Biochemist: The target is a DUF2007 domain-containing protein from Bacteroidaceae: MEENVFESLVEVFRGNLWEAELIKGLLESAGVESMIKDETLSAVTSPYANMGGNVLVLVNKEEEVYAKEVVARRSV

The starting nanobody, numbered sequentially along its chain, is: QVQLVESGGGLVQAEGSLRLSCLVSGDISNASWMGWYRQAPGKQREFVARILSSGPTFYADSVRGRFTISKDNSKKTLYLQMGSLQPEDTAVYYCRLRLSRSYWGQGTQVTVSS

Backbone model:
């Protein structure tokens, strides 16, 4: 197992599950590996629970700038 | 078993051009994509360009329109044609191959003087 791989993950998007899955699909189609971290369960005790989702899309830090460019372009 | 060797770096004047090459050895028949990354002094390594095994190419906004990624499957070589170079492009450029895991070359220095 390669050490420190998950220490380099950064958040590039947060939203509900369907938004996160859409973002993940866009990133993966561009060759950017990404991980969904569904914090909905951990957010059950949060004032944000069920109001907009709490699902993160994470990428390796070396992809952060590009991934944010991809996320930004989708909103146009 | 898989090895990547970059070449083609060097010193170039602003607005100049360079072509980087990456020679790949080993079995790459199942590679998902190949790409270029760069790391400037004191900065994090960042994505530059990627070519999927299916053909599509992708570029960081900072290089779009100036750089062209390509490959020659018969020579197992990945290329990065770099045009309109600026001092901000100064970095060590790394070739990357994605199979079951990523493989990285050792890098080639590109220095752009004004």
């Amino acid at each position: 197992m390669e050490e420190n791989v998950f220490e380099s993950l950064v958040e590039v998007f947060r939203g509900n599950l369907w938004e996160a899955e859409l973002i993940k699909g866009l990133l993966e189609s561009a060759g950017v590996e990404s991980m969904i971290k569904d914090e909905t369960l951990s957010a059950v005790t949060s004032p944000y629970a069920n109001m907009g989702g709490n699902v993160l899309v994470l990428v390796n830090k070396e992809e952060e700038v590009y991934a944010k460019e991809v996320v930004a372009r989708r909103s146009v | 078993q898989v090895q990547l060797v970059e070449s083609g770096g060097g010193l170039v004047q602003a607005e100049g051009s360079l072509r980087l090459s990456c020679l790949v050895s080993g079995d790459i028949s199942n590679a998902s994509w190949m790409g270029w990354y760069r790391q400037a002094p004191g900065k994090q390594r960042e994505f530059v360009a990627r070519i999927l095994s299916s053909g599509p190419t992708f570029y960081a906004d900072s290089v779009r329109g100036r750089f062209t990624i390509s490959k020659d499957n018969s020579k197992k070589t990945l290329y990065l044609q770099m045009g309109s170079l600026q001092p901000e492009d100064t970095a060590v450029y790394y070739c990357r191959l994605r199979l079951s895991r990523s493989y990285w070359g050792q890098g080639t220095q590109v220095t752009v003087s004004s």

Structural biologist: Every structure and outcome here is a computed prediction, with no laboratory measurement behind it.

Biochemist: What happens with R50Y and R98G?

Structural biologist: The binder's Arg50, in CDR2, forms a salt bridge with target Glu63, hydrogen-bonds to Ala30's backbone and rests against Gly31. Its Arg98, in CDR3, pairs with target Glu33. Computed binding goes down sharply, and the variant cannot be placed reliably. Removing positive charges that face glutamates is a plausible cause.

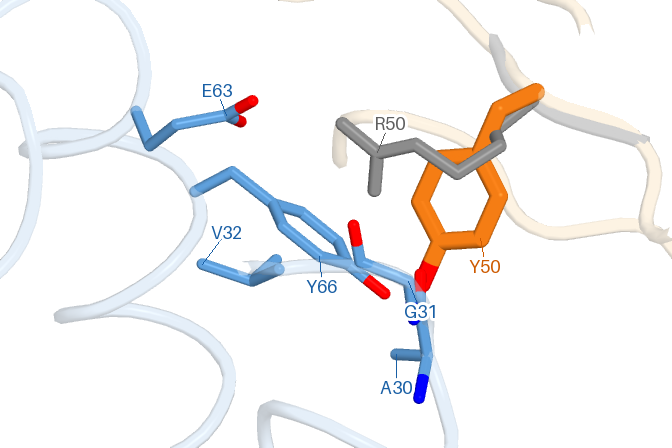
R50Y near target Ala30, Gly31 and Glu63, overlaid on the earlier pose, with the old side chain gray, the new one orange and target residues blue. Throughout, dashed lines are the polar contacts of just the one model drawn; the text goes by what most predictions agree on, which may be fewer bonds.

Biochemist: And R50T with F58T?

Structural biologist: Besides Arg50, this replaces CDR2's Phe58, which lies against target Ala30. The modelled interaction gets much weaker, with no dependable pose. Threonine is probably too short for either role.

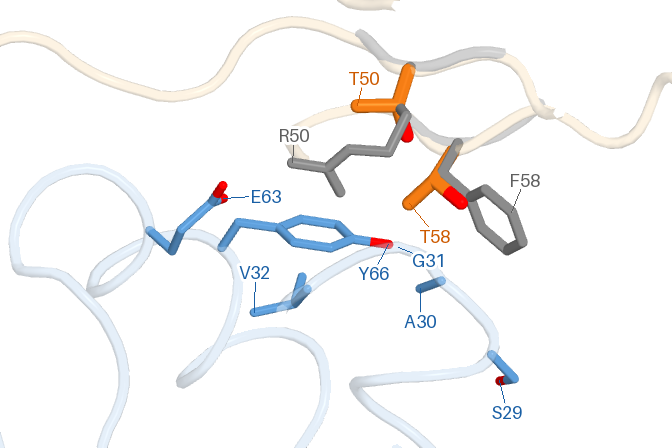
R50T and F58T near target Ala30 and Glu63, overlaid on the earlier pose.

Biochemist: Suppose R50Y comes with R98S?

Structural biologist: These replace the partners of target Glu63 and Glu33. Computed binding falls steeply, and the placement is uncertain. Serine offers a hydroxyl that glycine lacks, but no charge.

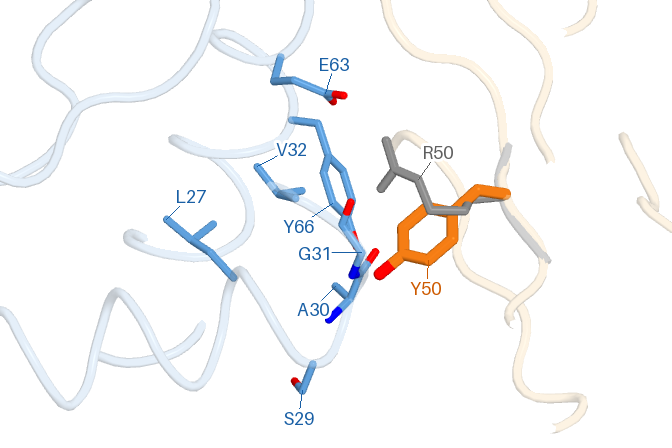
R50Y near target Ala30, Gly31 and Glu63, overlaid on the earlier pose.

Biochemist: What about Y59Q and R98L?

Structural biologist: Tyr59 in CDR2 only grazes target Tyr66, while Arg98 pairs with Glu33. The modelled interaction is far weaker, and no trustworthy pose emerges. I suspect the lost salt bridge, though Tyr59 could also matter.

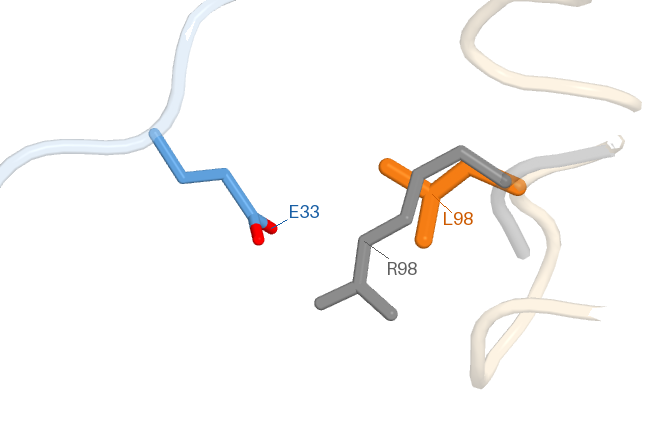
R98L near target Glu33, overlaid on the earlier pose.

Biochemist: How do R50F and Y59I fare?

Structural biologist: They replace the arginine reaching target Glu63 and the tyrosine brushing Tyr66. There is a large drop in computed binding, without a clear pose. Phenylalanine's ring can supply neither arginine's charge nor its hydrogen bonds, which may account for it.

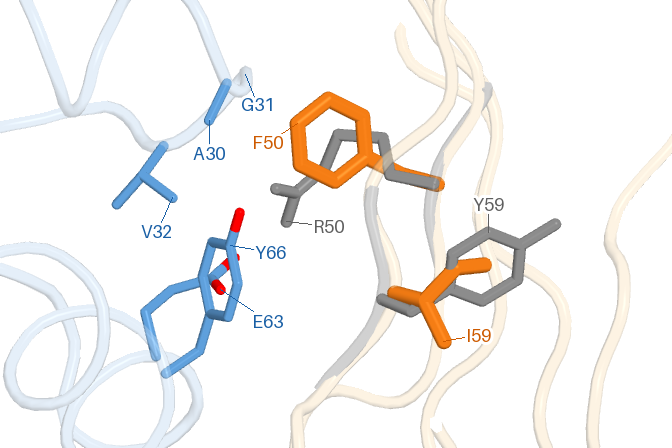
R50F and Y59I near target Glu63 and Tyr66, overlaid on the earlier pose.

Biochemist: What does F58V do alone?

Structural biologist: It replaces the ring resting on target Ala30. Computed binding goes down, though less than in the earlier variants, and the pose is uncertain. Valine is still hydrophobic but presumably covers that helical residue less well.

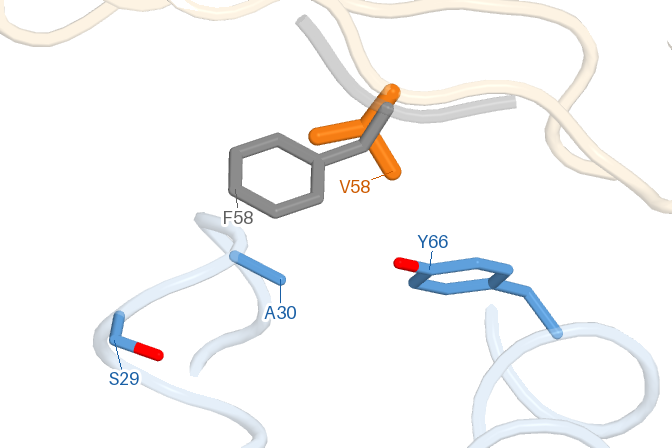
F58V near target Ser29, Ala30 and Tyr66.

Biochemist: And Y59F with R98L?

Structural biologist: The old residues skim target Tyr66 and pair with Glu33, respectively. The modelled interaction weakens greatly, leaving no reliable placement. Since position 59 keeps its ring this time, suspicion falls more heavily on losing Arg98.

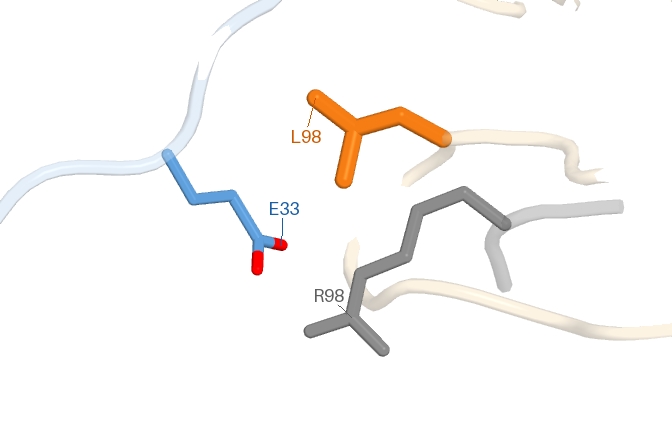
R98L near target Glu33.

Biochemist: What about F58G?

Structural biologist: That removes the whole side chain lying against target Ala30. Computed binding goes far down, with no convincing pose. The loss exceeds valine's, suggesting that hydrophobic bulk matters here, although glycine may also loosen the backbone.

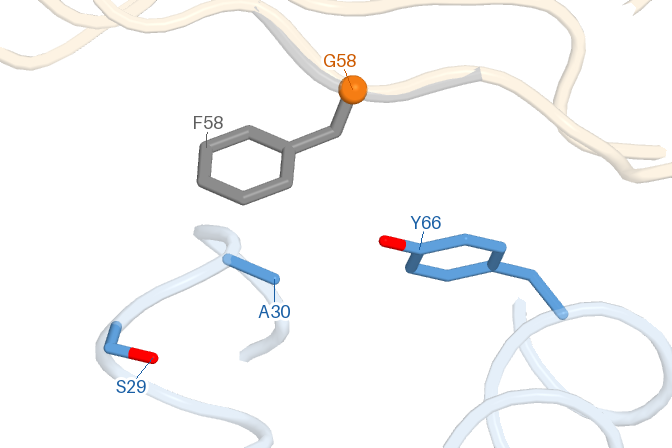
F58G near target Ser29, Ala30 and Tyr66, overlaid on the earlier pose.

Biochemist: And R50I by itself?

Structural biologist: Arg50 spans target Ala30, Gly31 and Glu63. With isoleucine, the modelled interaction is much weaker and the pose unresolved. Changing this position alone is enough, probably because hydrocarbon cannot satisfy a carboxylate or a backbone carbonyl.

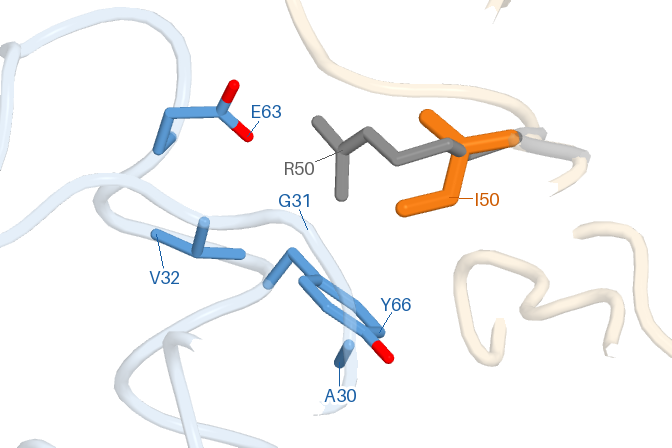
R50I near target Ala30, Gly31 and Glu63, overlaid on the earlier pose.

Biochemist: How about R50N with R98H?

Structural biologist: Polar residues replace the arginines facing target Glu63 and Glu33. Computed binding drops heavily, and the binder finds no definite position. Asparagine is short and histidine mostly neutral, so polarity alone seems insufficient.

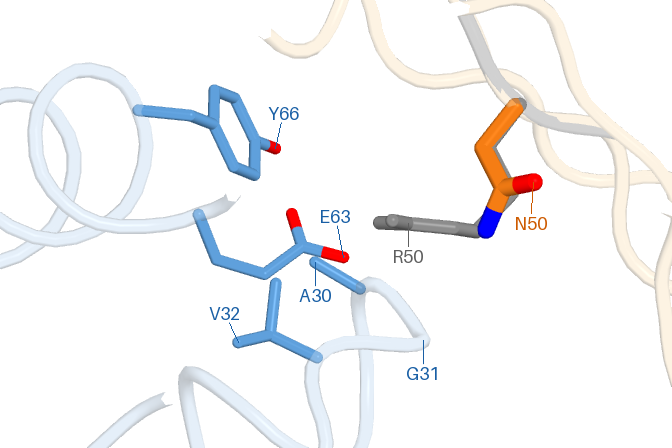
R50N near target Ala30, Gly31 and Glu63, overlaid on the earlier pose.

Biochemist: What does R50Y do on its own?

Structural biologist: It replaces the link to target Glu63 and Ala30's backbone. The modelled interaction again gets far weaker, with no secure pose. Tyrosine's hydroxyl apparently cannot stand in for arginine, so the earlier R50Y pairs tell us little about position 98.

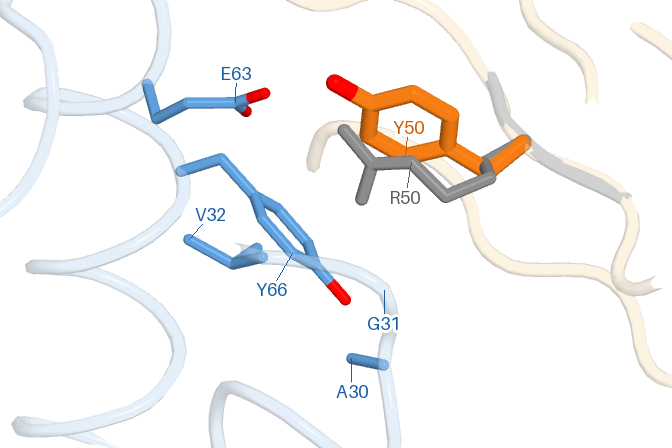
R50Y alone near target Ala30, Gly31 and Glu63, overlaid on the earlier pose.

Biochemist: And R50K with R98F?

Structural biologist: Lysine takes over opposite target Glu63, and phenylalanine opposite Glu33. Down goes computed binding, by a wide margin, and the pose is doubtful. Lysine keeps the charge but lacks arginine's flat, hydrogen-bonding head. Either that or the charge lost at 98 could be responsible.

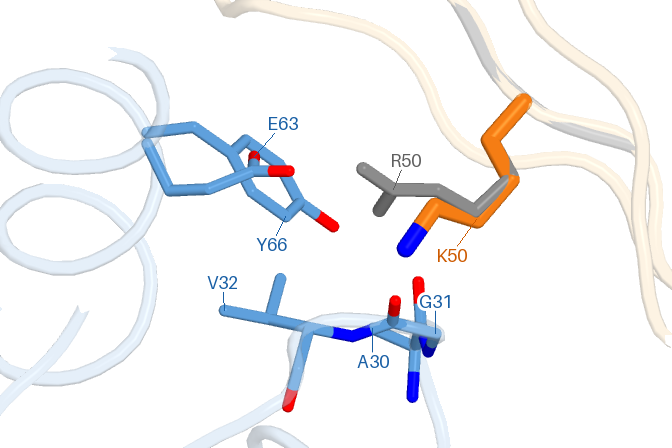
R50K near target Ala30, Gly31 and Glu63, overlaid on the earlier pose.

Biochemist: What about R50W and R96H?

Structural biologist: Arg50 pairs with target Glu63, and CDR3's Arg96 with both Glu62 and Glu63. The modelled interaction becomes much weaker, without a credible pose. This acidic patch probably misses the positive charges, but histidine's share cannot be separated.

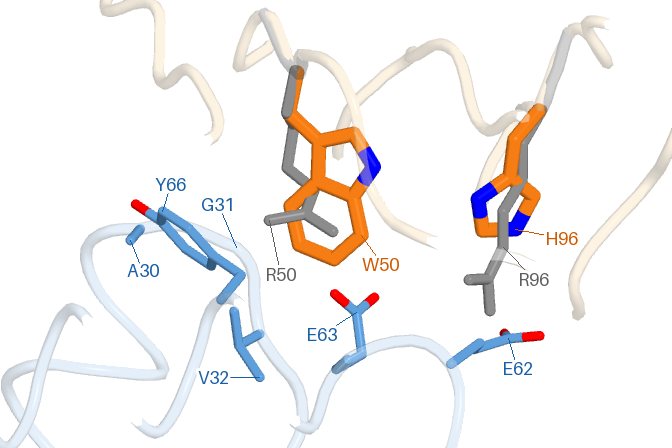
R50W and R96H near target Glu62 and Glu63, overlaid on the earlier pose.

Biochemist: How do R96K and Y103F do?

Structural biologist: Arg96 bridges target Glu62 and Glu63, while Tyr103, also in CDR3, has no lasting contact. The modelled interaction gets stronger, and this variant replaces the starting sequence as the working design. Lys96 pairs with Glu62 only, and Phe103 makes no consistent contact. Keeping the charge may make lysine acceptable, but the contacts don't explain the gain, and neither change can be credited alone.

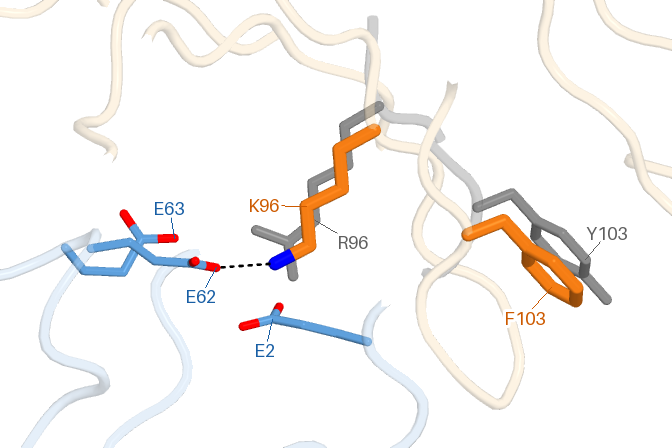
R96K and Y103F near target Glu2, Glu62 and Glu63.

Biochemist: What does S102K do on that background?

Structural biologist: Ser102 in CDR3 has no regular contact with the target. Computed binding goes up, so the working design gains Lys102. The lysine forms a salt bridge with target Glu33, lies against Glu3 and Val5, and hydrogen-bonds to Val5's backbone. Its own backbone bonds to that of Glu3.

Elsewhere, binder Trp33 gains a hydrogen bond to target Glu33, Lys96 pairs with Glu3, and Arg98 settles against Val5. A long, positive side chain seems to bring the target's acidic N-terminus into the interface.

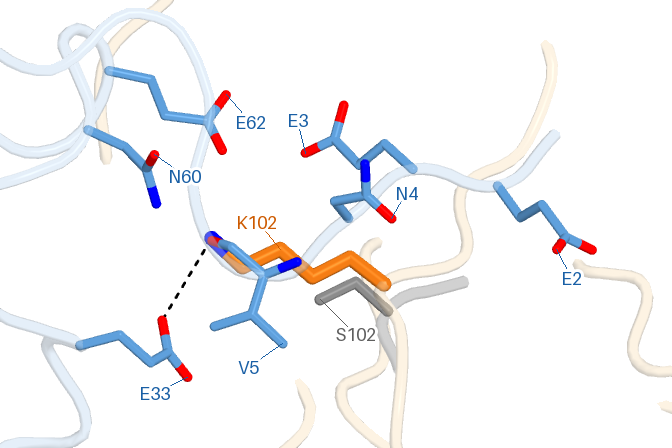
S102K near target Glu3, Val5 and Glu33.

Biochemist: And R50Q with Y59R?

Structural biologist: Arg50 holds target Ala30, Gly31 and Glu63, and Tyr59 brushes Tyr66. Against the working design, the modelled interaction is far weaker, so both changes are dropped. The binder adopts a different pose, with Gln50 hydrogen-bonded to the backbone of target Glu62 and Arg59 making no stable contact. Arg50 may be needed to set the orientation, and a charge at 59 apparently cannot substitute.

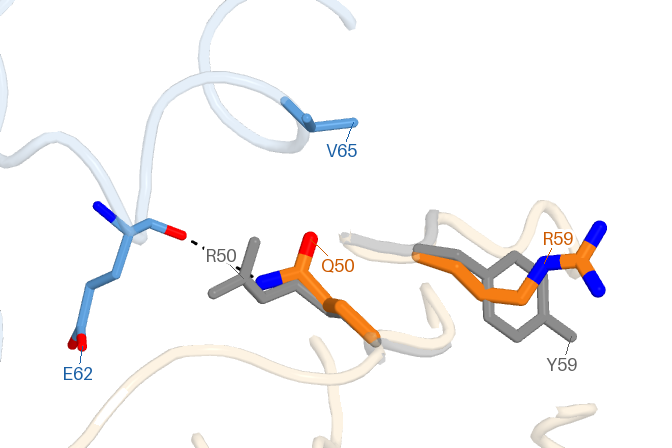
R50Q and Y59R near target Glu62 and Val65, with the old binder overlaid on the new pose.

Biochemist: What about S54N and T57I?

Structural biologist: Neither Ser54 nor Thr57, both in CDR2, touches the target consistently. Computed binding goes up, and both changes join the working design. The new residues make no persistent contact either, so the contacts leave this gain unexplained.

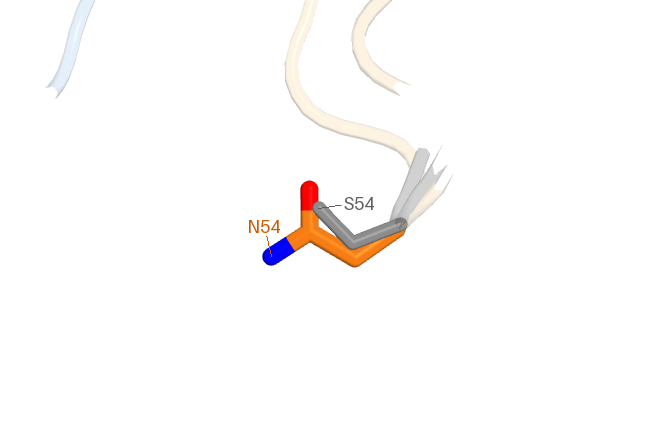
S54N, with no target residue close enough to be drawn.

Biochemist: Which design comes out best overall?

Structural biologist: The one carrying S54N, T57I, R96K, S102K and Y103F: QVQLVESGGGLVQAEGSLRLSCLVSGDISNASWMGWYRQAPGKQREFVARILSNGPIFYADSVRGRFTISKDNSKKTLYLQMGSLQPEDTAVYYCKLRLSRKFWGQGTQVTVSS

Its computed binding is far above the starting design's, though the predicted interface is only moderately certain.

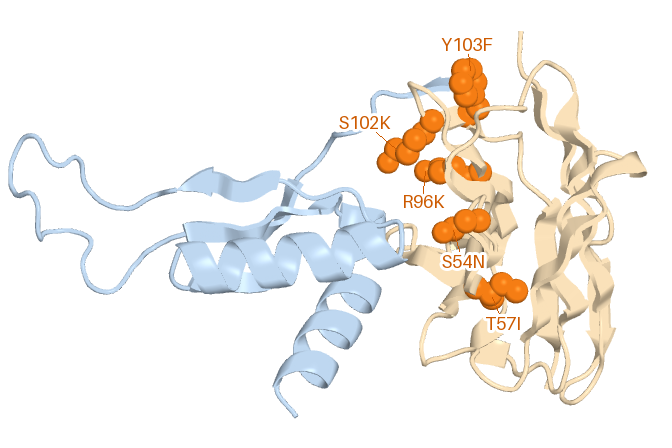
The final complex, with the target pale blue, the binder pale orange and side chains that differ from the start as orange spheres.

Biochemist: So what does this target want from a binder?

Structural biologist: The predictions favor long, positive side chains facing its glutamates. That means Arg50 for target Glu63 and Ala30's backbone, Lys96 for Glu3 and Glu62, and probably Arg98 for Glu33, although 98 is never changed alone. They also favor Lys102, which in the final model pairs with Glu3 and Glu62, and a large hydrophobic ring at 58 against Ala30.

Other contacts are untested individually. Binder Arg101, Phe103 and Trp104 lie along the target's N-terminus, and Trp33 bonds to Gly31 and Glu33. In the framework, Tyr37, Arg45 and Phe47 engage target Glu62, Glu63 and Tyr66, while Asp61 pairs with Arg73.

The predictions argue against replacing Arg50, shrinking Phe58 or giving up positive charge opposite the acidic patches.